# Reading a nanobody's interface with a HalOD1 domain

The starting design is a 126-residue nanobody that rests its CDR2, nearby framework and part of CDR3 against a HalOD1 output domain-containing protein from Natrinema. All structures and binding effects here are model predictions, not experimental findings.

Target sequence: MTKNENGRIHRFDSIADETPTEAVIRSHASLRDKQPIDLSPLADAIPCNALNALVNTGDEVTVTFTYEGTQTTVHGDGEIVIHEPA

Starting nanobody: QVQLVESGGGLVQAGGSLRLSCAASGRTSSINIIGWFRQAPGKEREIVGAILLKYDVFYYADSVRGRVTISRDYAQNTVYLQMNSLKPEDTAVYYCAADVSDDDSFGNIRGLYDYWGQGTQVTVSS

Backbone model:
Amino acid sequence: MTKNENGRIHRFDSIADETPTEAVIRSHASLRDKQPIDLSPLADAIPCNALNALVNTGDEVTVTFTYEGTQTTVHGDGEIVIHEPA
Amino acid sequence: QVQLVESGGGLVQAGGSLRLSCAASGRTSSINIIGWFRQAPGKEREIVGAILLKYDVFYYADSVRGRVTISRDYAQNTVYLQMNSLKPEDTAVYYCAADVSDDDSFGNIRGLYDYWGQGTQVTVSS
């Protein structure tokens, strides 16, 4: 994965057999060059079962929350978008 | 036990913006989710978006992706639906609804809500 050189938007795709929760954690870890254990608990930003259930119910959804100081958006198609503040 | 009142609807030209309000009263501390729905003439009611109040988690239907923002005012127990770049197909009666539950079971976003407002008409002219 590579950062978007136009600044504040980073896009990631889910991989096979990965839950939305796992994809969010992996994307943030990759963006920050950290291990998942070094990130804040995702459950403090969104209940993990809720994120998985919401995204897995269909392709016509978008879920947005704040995690690791950034707006994180998870799309039903498996794309994850991380917006760094200006 | 929970009452919801929508306001802010009206007539607007295509490309315009409106902000709808959902004012909650009664036992508002029990509210887990506020959802926004719309129903156009001859169509089924559909979700527009929702907020999980405990976490400030926002859910949006793909049909309004990028044009709608939900926000809230804790002091007034009010949730807002900001709609931008309005299109004639956004014409509908808009409702807010409240889910009251003591758990984090969020399958309710698309499910049955316990309380509903009376609706506010939004009409977008071409």
């Amino acid at each position: 994965m590579t950062k978007n050189e136009n600044g504040r938007i980073h896009r990631f795709d889910s991989i096979a057999d990965e839950t939305p929760t796992e994809a969010v954690i992996r994307s943030h870890a990759s963006l920050r060059d950290k291990q998942p254990i070094d990130l804040s608990p995702l459950a403090d930003a969104i209940p993990c079962n809720a994120l998985n259930a919401l995204v897995n119910t269909g392709d016509e959804v978008t879920v947005t929350f704040t995690y690791e100081g950034t707006q994180t958006t998870v799309h039903g198609d498996g794309e994850i978008v991380i917006h760094e503040p200006a | 036990q929970v009452q919801l009142v929508e306001s802010g609807g009206g007539l607007v030209q295509a490309g315009g913006s409106l902000r709808l309000s959902c004012a909650a009263s009664g036992r508002t501390s029990s509210i887990n989710i506020i959802g926004w729905f719309r129903q156009a003439p001859g169509k089924e009611r559909e979700i527009v978006g929702a907020i999980l109040l405990k976490y400030d988690v926002f859910y949006y239907a793909d049909s309004v992706r990028g044009r709608v923002t939900i926000s809230r005012d804790y002091a007034q127990n009010t949730v807002y639906l900001q709609m931008n770049s309005l299109k004639p197909e956004d014409t509908a009666v808009y409702y807010c609804a409240a889910d009251v539950s003591d758990d984090d079971s969020f399958g309710n976003i698309r499910g049955l809500y316990d309380y509903w407002g009376q609706g506010t008409q939004v009409t977008v002219s071409s």

Numbering runs sequentially along each chain, not by an antibody scheme. The nanobody's Phe58 and Tyr60 make backbone hydrogen bonds with Thr64 and Thr62 on a target strand, while its Tyr59 packs against target Leu54 and Val61. Nanobody Tyr55, Val57 and Asp104 meet the target loop carrying Ile46 and Pro47. From CDR3, Phe106 touches target Pro47 and Ala50, and Ile109 touches target Leu54. Framework Asp62 and Arg65 reach target Glu60 and His75.

Every change is in the nanobody. Each design is built on and compared with the best so far, called the template.

## 1. Y55T/Y59D

Does Y55T/Y59D improve predicted binding? No, it makes it worse, and the template stays. These CDR2 tyrosines cover target Pro47, Leu54 and Val61; without them, no reliable pose emerges. Trading two rings for small polar side chains probably leaves nonpolar surface uncovered, though neither change is tested alone.

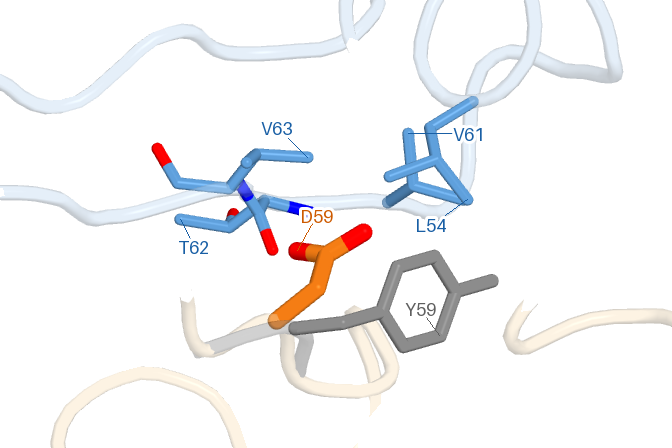
Y59D overlaid on the earlier pose near target Leu54 and Val61, with the old side chain gray, the new one orange and target residues blue. Dashes in these pictures mark polar contacts in a single prediction; some don't hold up in repeat predictions, and the text doesn't count them.

## 2. Y55W/G107A

Does Y55W/G107A show enhanced predicted affinity over the template? Yes, and it becomes the template. Tyr55 touches only target Pro47, whereas the broader Trp55 spans Ala45, Ile46 and Pro47. CDR3 position 107 has no steady contact as either residue. Nanobody Arg65 gains a salt bridge to target Asp77, while Asp104 leaves target Pro47 and Asp62 sits near the like-charged target Glu60. Wider loop coverage may help, but the changes share the credit.

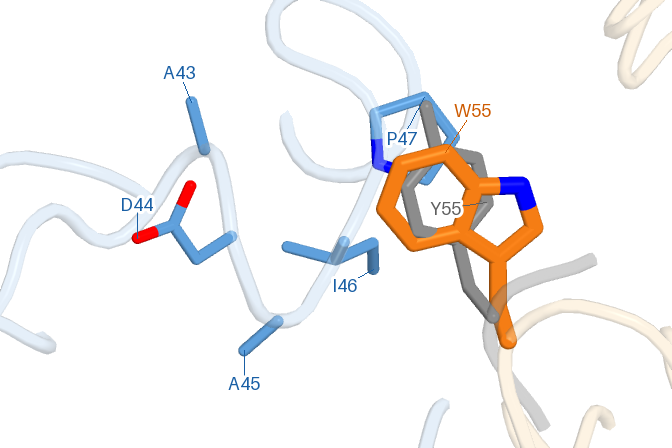
Y55W beside target Ala45, Ile46 and Pro47.

## 3. L112G

If only gains in predicted binding are worth keeping, does L112G qualify? It does, and it is carried forward. Neither leucine nor glycine at this CDR3 position steadily touches the target. Nearby, the nanobody's Phe106 gains contact with target Pro47 and loses it with Leu54. Glycine may let the loop settle differently, but the contacts offer no clear explanation.

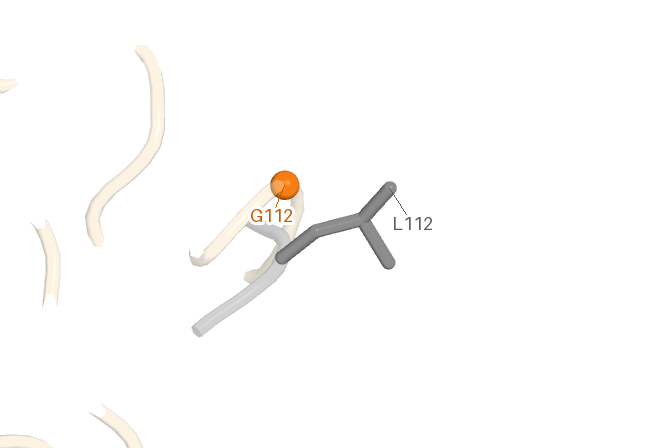
L112G, with no target residue close enough to draw.

## 4. W55Y/G112L

Is W55Y/G112L predicted to enhance affinity, reduce it or leave it alone? It reduces modelled affinity sharply and is dropped. Tyr55 keeps only target Pro47 of the three residues under the tryptophan. Leu112 makes no steady contact, though nanobody Phe106 picks up target Ile46 and Leu54. Restoring leucine undoes the change that helps in design 3, so the smaller ring need not be the main cause.

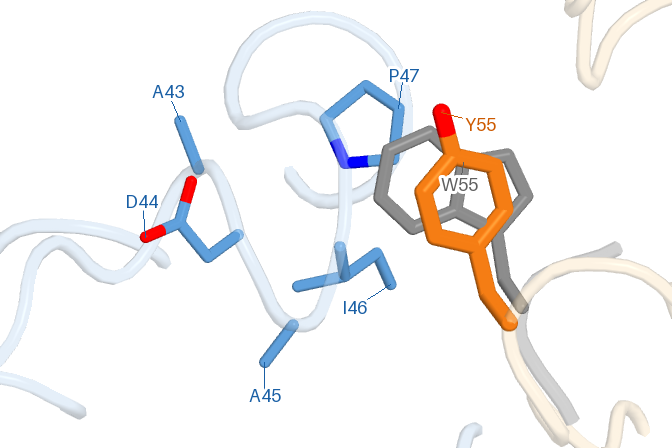
W55Y near target Ala45, Ile46 and Pro47.

## 5. Y59F

Does Y59F outperform the template in predicted binding? No, they perform alike, so Tyr59 stays. Phenylalanine packs against target Leu54 and Val61 just as tyrosine does, suggesting that the hydroxyl adds little in this template.

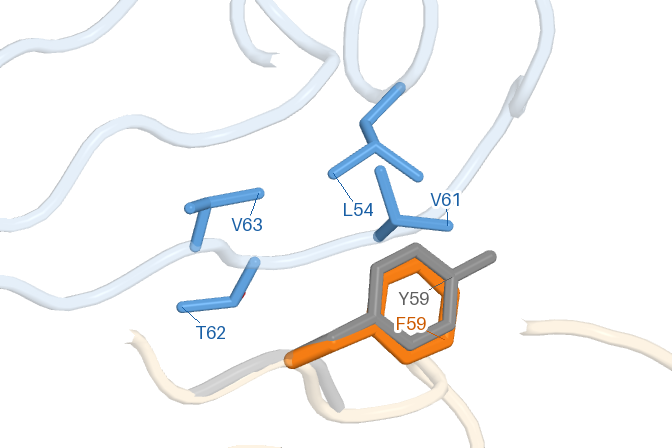
Y59F beside target Leu54 and Val61.

## 6. F58I

Does F58I improve modelled binding? No, it makes it much worse, and Phe58 stays. Isoleucine preserves the backbone hydrogen bond to target Thr64 but loses the side-chain packing against it. A flat ring apparently covers this strand in a way that a shorter, branched side chain cannot, although both are hydrophobic.

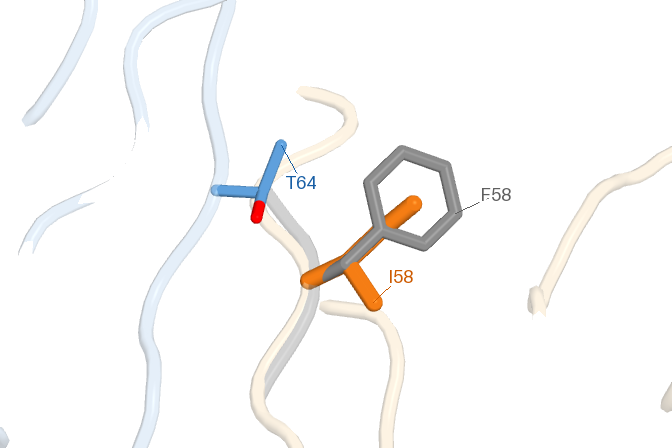
F58I beside target Thr64.

## 7. F58L/Y59R

Does F58L/Y59R show higher computed affinity than the template? No, it is greatly diminished, and the pair is discarded. The original rings pack against target Thr64, Leu54 and Val61, while the variant has no dependable pose. Losing the ring at 58 or bringing charge to the nonpolar patch under 59 could each be responsible.

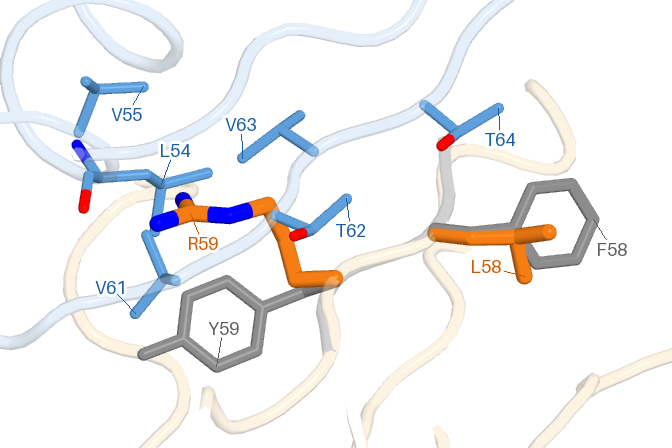
F58L/Y59R overlaid on the earlier pose near target Leu54, Val61 and Thr64.

## 8. Y59L

Does Y59L earn a place by raising predicted binding? It doesn't; the prediction is flat. Leucine retains the tyrosine's packing on target Leu54 and Val61, so this patch seems to accept nonpolar bulk without a ring. Elsewhere, nanobody Val57 gains target Phe65, while Tyr60 loses its packing on target Thr62 and Arg65 its salt bridge to target Asp77.

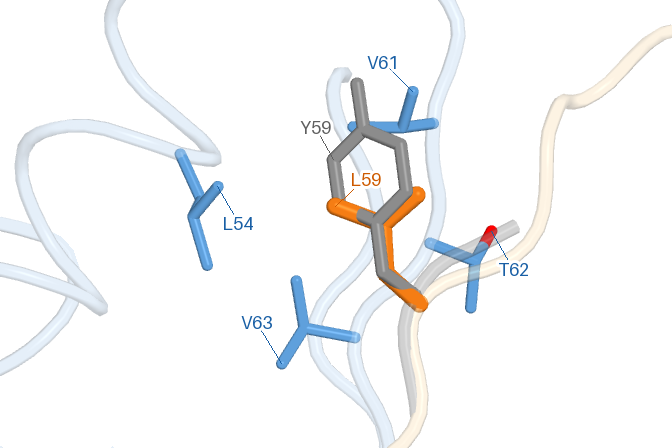
Y59L beside target Leu54 and Val61.

## 9. Y59H/I109L

How does Y59H/I109L classify in predicted affinity? It is strongly affinity-reducing and is not kept. Nanobody Tyr59 and Ile109 both pack against target Leu54, and with both replaced the pose is uncertain. Histidine is more polar than the residues tolerated at 59, and leucine branches differently from isoleucine; either could matter.

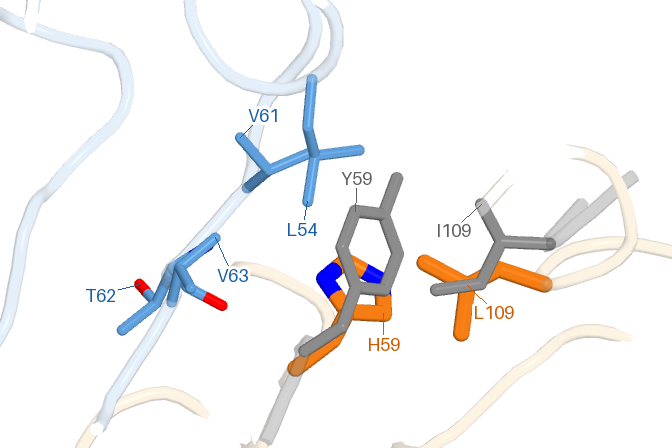
Y59H/I109L near target Leu54 and Val61.

## 10. Y59R

Does Y59R outperform the template in modelled binding? No, it underperforms badly and is set aside. Tyrosine's packing on target Leu54 and Val61 gives way to a complex that cannot be placed with confidence. Since phenylalanine and leucine are tolerated, the likely problem is a long, charged side chain on a nonpolar patch. This change could alone account for design 7.

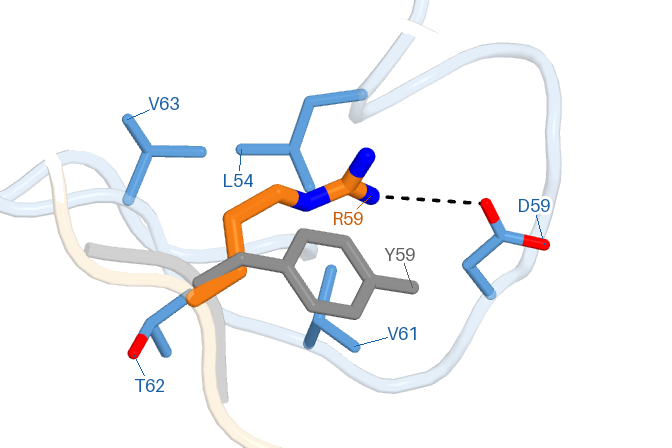
Y59R near target Leu54, Asp59 and Val61.

## 11. D104Y/S105D

Does D104Y/S105D improve predicted binding? Yes, greatly, and it becomes the template. Asp104 touches target Pro47 in the outgoing template, yet Tyr104 has no steady contact, nor does position 105 before or after. Instead, nanobody Leu52 and Phe106 gain packing on target Leu54, and Arg110 hydrogen-bonds to the backbone of target Thr57. The framework gives up some contacts with target Glu60, Thr62 and His75. These CDR3 changes seem to act indirectly, seating the nanobody more closely on the target helix.

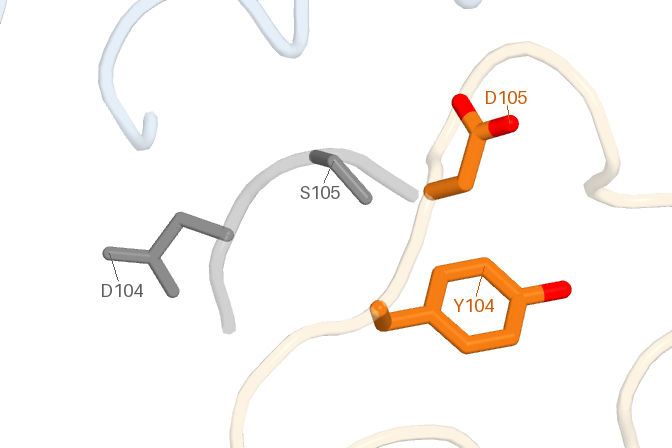
D104Y/S105D, with the old binder overlaid on the new pose and no target residue close enough to draw.

## 12. W55Y/Y104D

Does W55Y/Y104D show enhanced predicted affinity? No, it is far lower, and the template holds. Tyr55 retains target Pro47 but loses Ala45 and Ile46. The restored Asp104 only grazes target Pro47, Asn49 and Ala50. Framework contacts with target Glu60 and His75 return, and a salt bridge to target Glu79 forms, while nanobody Leu52 leaves target Leu54. This resembles a partial reversal of the seating in design 11.

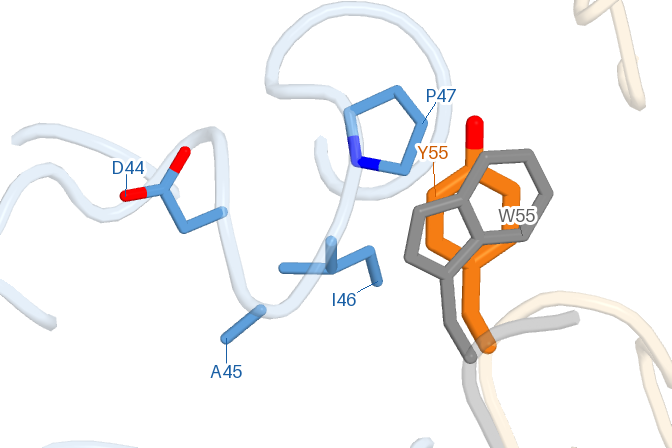
W55Y near target Asp44, Ala45, Ile46 and Pro47.

## 13. W55Y

Does W55Y alone qualify as a gain in predicted binding? It doesn't; the result is about level, and Trp55 stays. Tyrosine loses target Ala45 but holds Ile46 and Pro47, so either ring appears adequate here. That points to Y104D as the main cost in design 12, even though Tyr104 has no steady target contact.

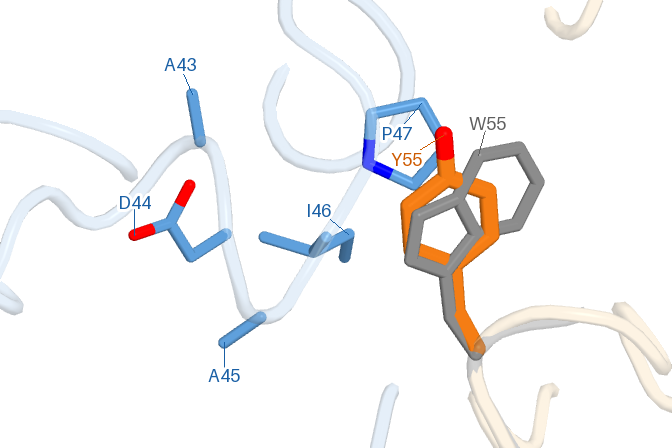
W55Y alongside target Ala45, Ile46 and Pro47.

## 14. L52Q/Y59F

Is L52Q/Y59F enhancing, reducing or neutral for modelled affinity? It is strongly reducing and is dropped. In CDR2, Leu52 packs against target Pro47 and Leu54, whereas polar Gln52 holds no steady contact. Phe59 keeps target Leu54 and Val61 and adds Val63, but loses the packing and hydrogen bond that Tyr59 now makes with target Thr57. Nanobody Arg110 also loses its bond to that threonine. Y59F is neutral in design 5, which casts suspicion on L52Q, but the hydroxyl may matter more now that it has a partner.

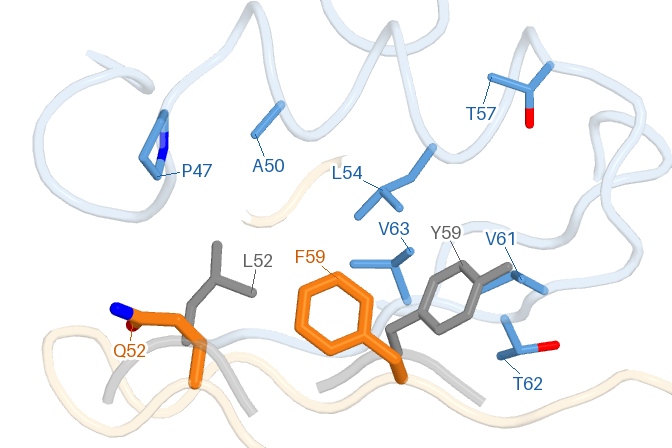
L52Q/Y59F near target Pro47, Leu54, Thr57 and Val61.

## 15. I109L

Does I109L outperform the template in computed binding? No, it underperforms, and Ile109 stays. Both isomers touch target Leu54, but with leucine the nanobody's Leu52 loses that same residue and Arg110 loses its hydrogen bond to target Thr57. Isoleucine's shape probably helps its neighbors fit against the helix.

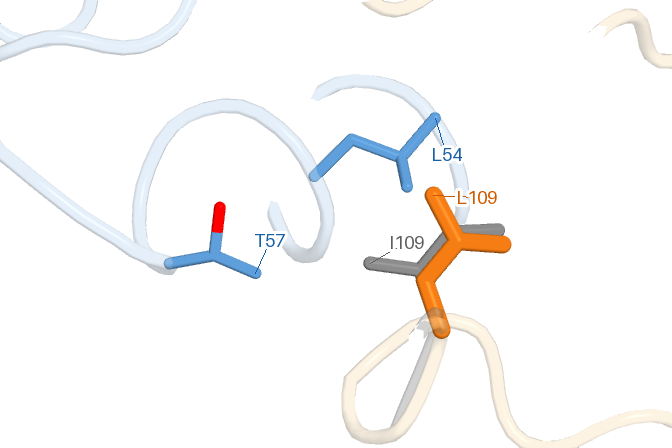
I109L beside target Leu54 and Thr57.

## 16. W55Y/D56E

Does W55Y/D56E improve predicted binding? No, it is roughly neutral and is not adopted. Tyr55 again keeps target Ile46 and Pro47 without Ala45. CDR2 position 56 only brushes target Thr64 and Phe65 with either acid, so the extra length seems unimportant. Nanobody Leu52 loses target Leu54 at no evident cost, so that contact alone is unlikely to explain the earlier setbacks.

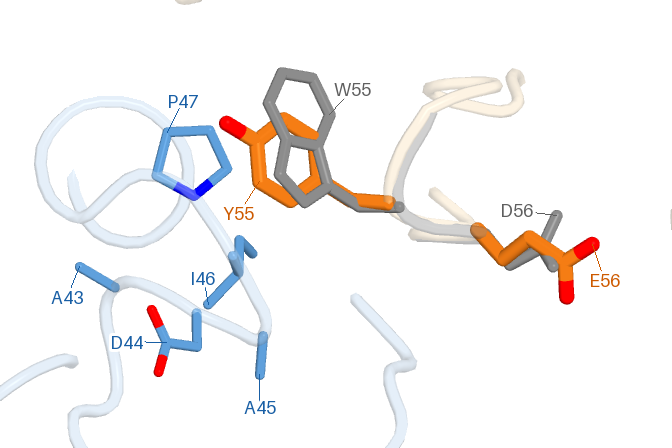
W55Y/D56E near target Ala45, Ile46 and Pro47.

## 17. W55Y/A107G

Does W55Y/A107G show enhanced modelled affinity? No, it is comparable, and the template stays. Here Tyr55 reaches target Ala45, Ile46 and Pro47, just as tryptophan does. Position 107 skims target Ala53 and Thr57 as either alanine or glycine. Reversing both changes from design 2 thus costs little, suggesting that their value depends on the rest of CDR3.

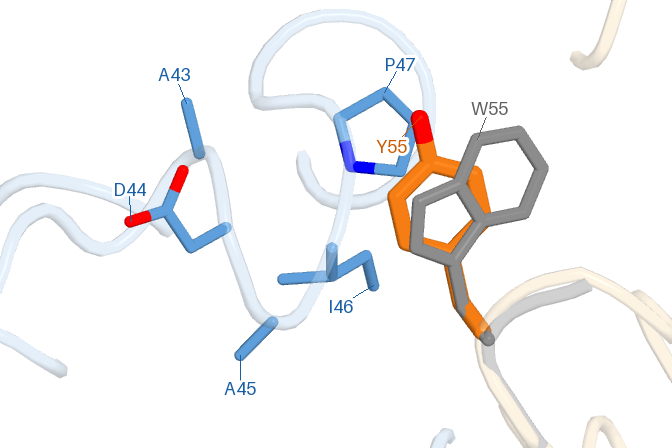
W55Y against target Ala45, Ile46 and Pro47.

## 18. F58D/Y59T

Does F58D/Y59T make the cut on predicted binding? It doesn't; the prediction falls steeply, and the pair is discarded. Phe58 packs on target Thr64, and Tyr59 on target Leu54, Thr57 and Val61, but their replacements yield no trustworthy pose. Small polar side chains presumably cannot cover these surfaces, though the two effects are not separated.

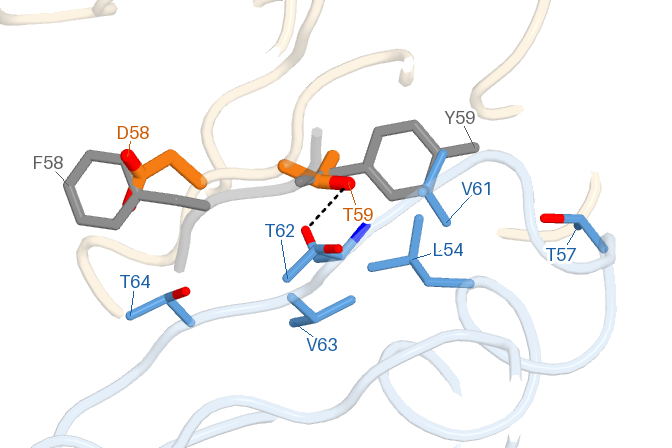
F58D/Y59T overlaid on the earlier pose near target Leu54, Thr57, Val61 and Thr64.

## What this target wants

The best design overall is design 11, which carries Y55W/D104Y/S105D/G107A/L112G. Its predicted binding is far better than the start's, and its interface is modelled with confidence.

Final nanobody: QVQLVESGGGLVQAGGSLRLSCAASGRTSSINIIGWFRQAPGKEREIVGAILLKWDVFYYADSVRGRVTISRDYAQNTVYLQMNSLKPEDTAVYYCAADVSDDYDFANIRGGYDYWGQGTQVTVSS

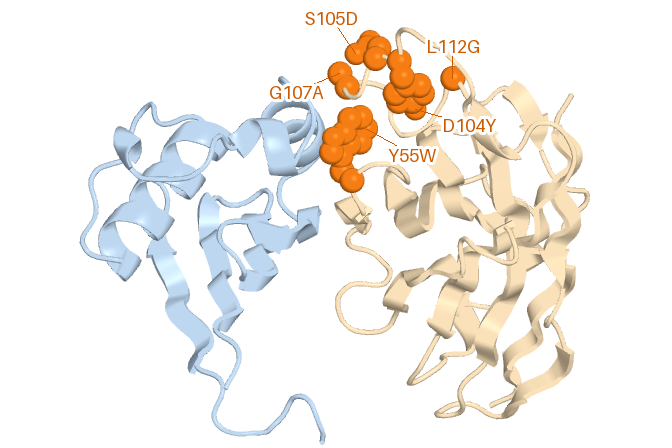
The final complex, with the target pale blue, the binder pale orange and side chains that differ from the start shown as orange spheres.

The predictions favor a CDR2 and adjoining framework that pair with the target strand at Thr62 and Thr64, with phenylalanine at nanobody position 58. Position 59 needs nonpolar bulk over target Leu54 and Val61. Phenylalanine and leucine serve in an earlier template, while tyrosine can also hydrogen-bond to target Thr57. At 55, either tryptophan or tyrosine covers the target's Ile46–Pro47 loop in the final setting.

Around the target helix, the favored arrangement has nanobody Leu52, Phe106 and Ile109 meeting target Leu54, with Arg110 bonded to the backbone of target Thr57. The predictions also favor Gly112 and the Tyr104/Asp105 pair, which probably act through the shape of CDR3.

They count against isoleucine at 58, arginine at 59 and leucine at 109, each tested alone. Polar replacements at 52, 58 or 59 and a return to Asp104 also fare poorly, though that evidence comes from paired changes.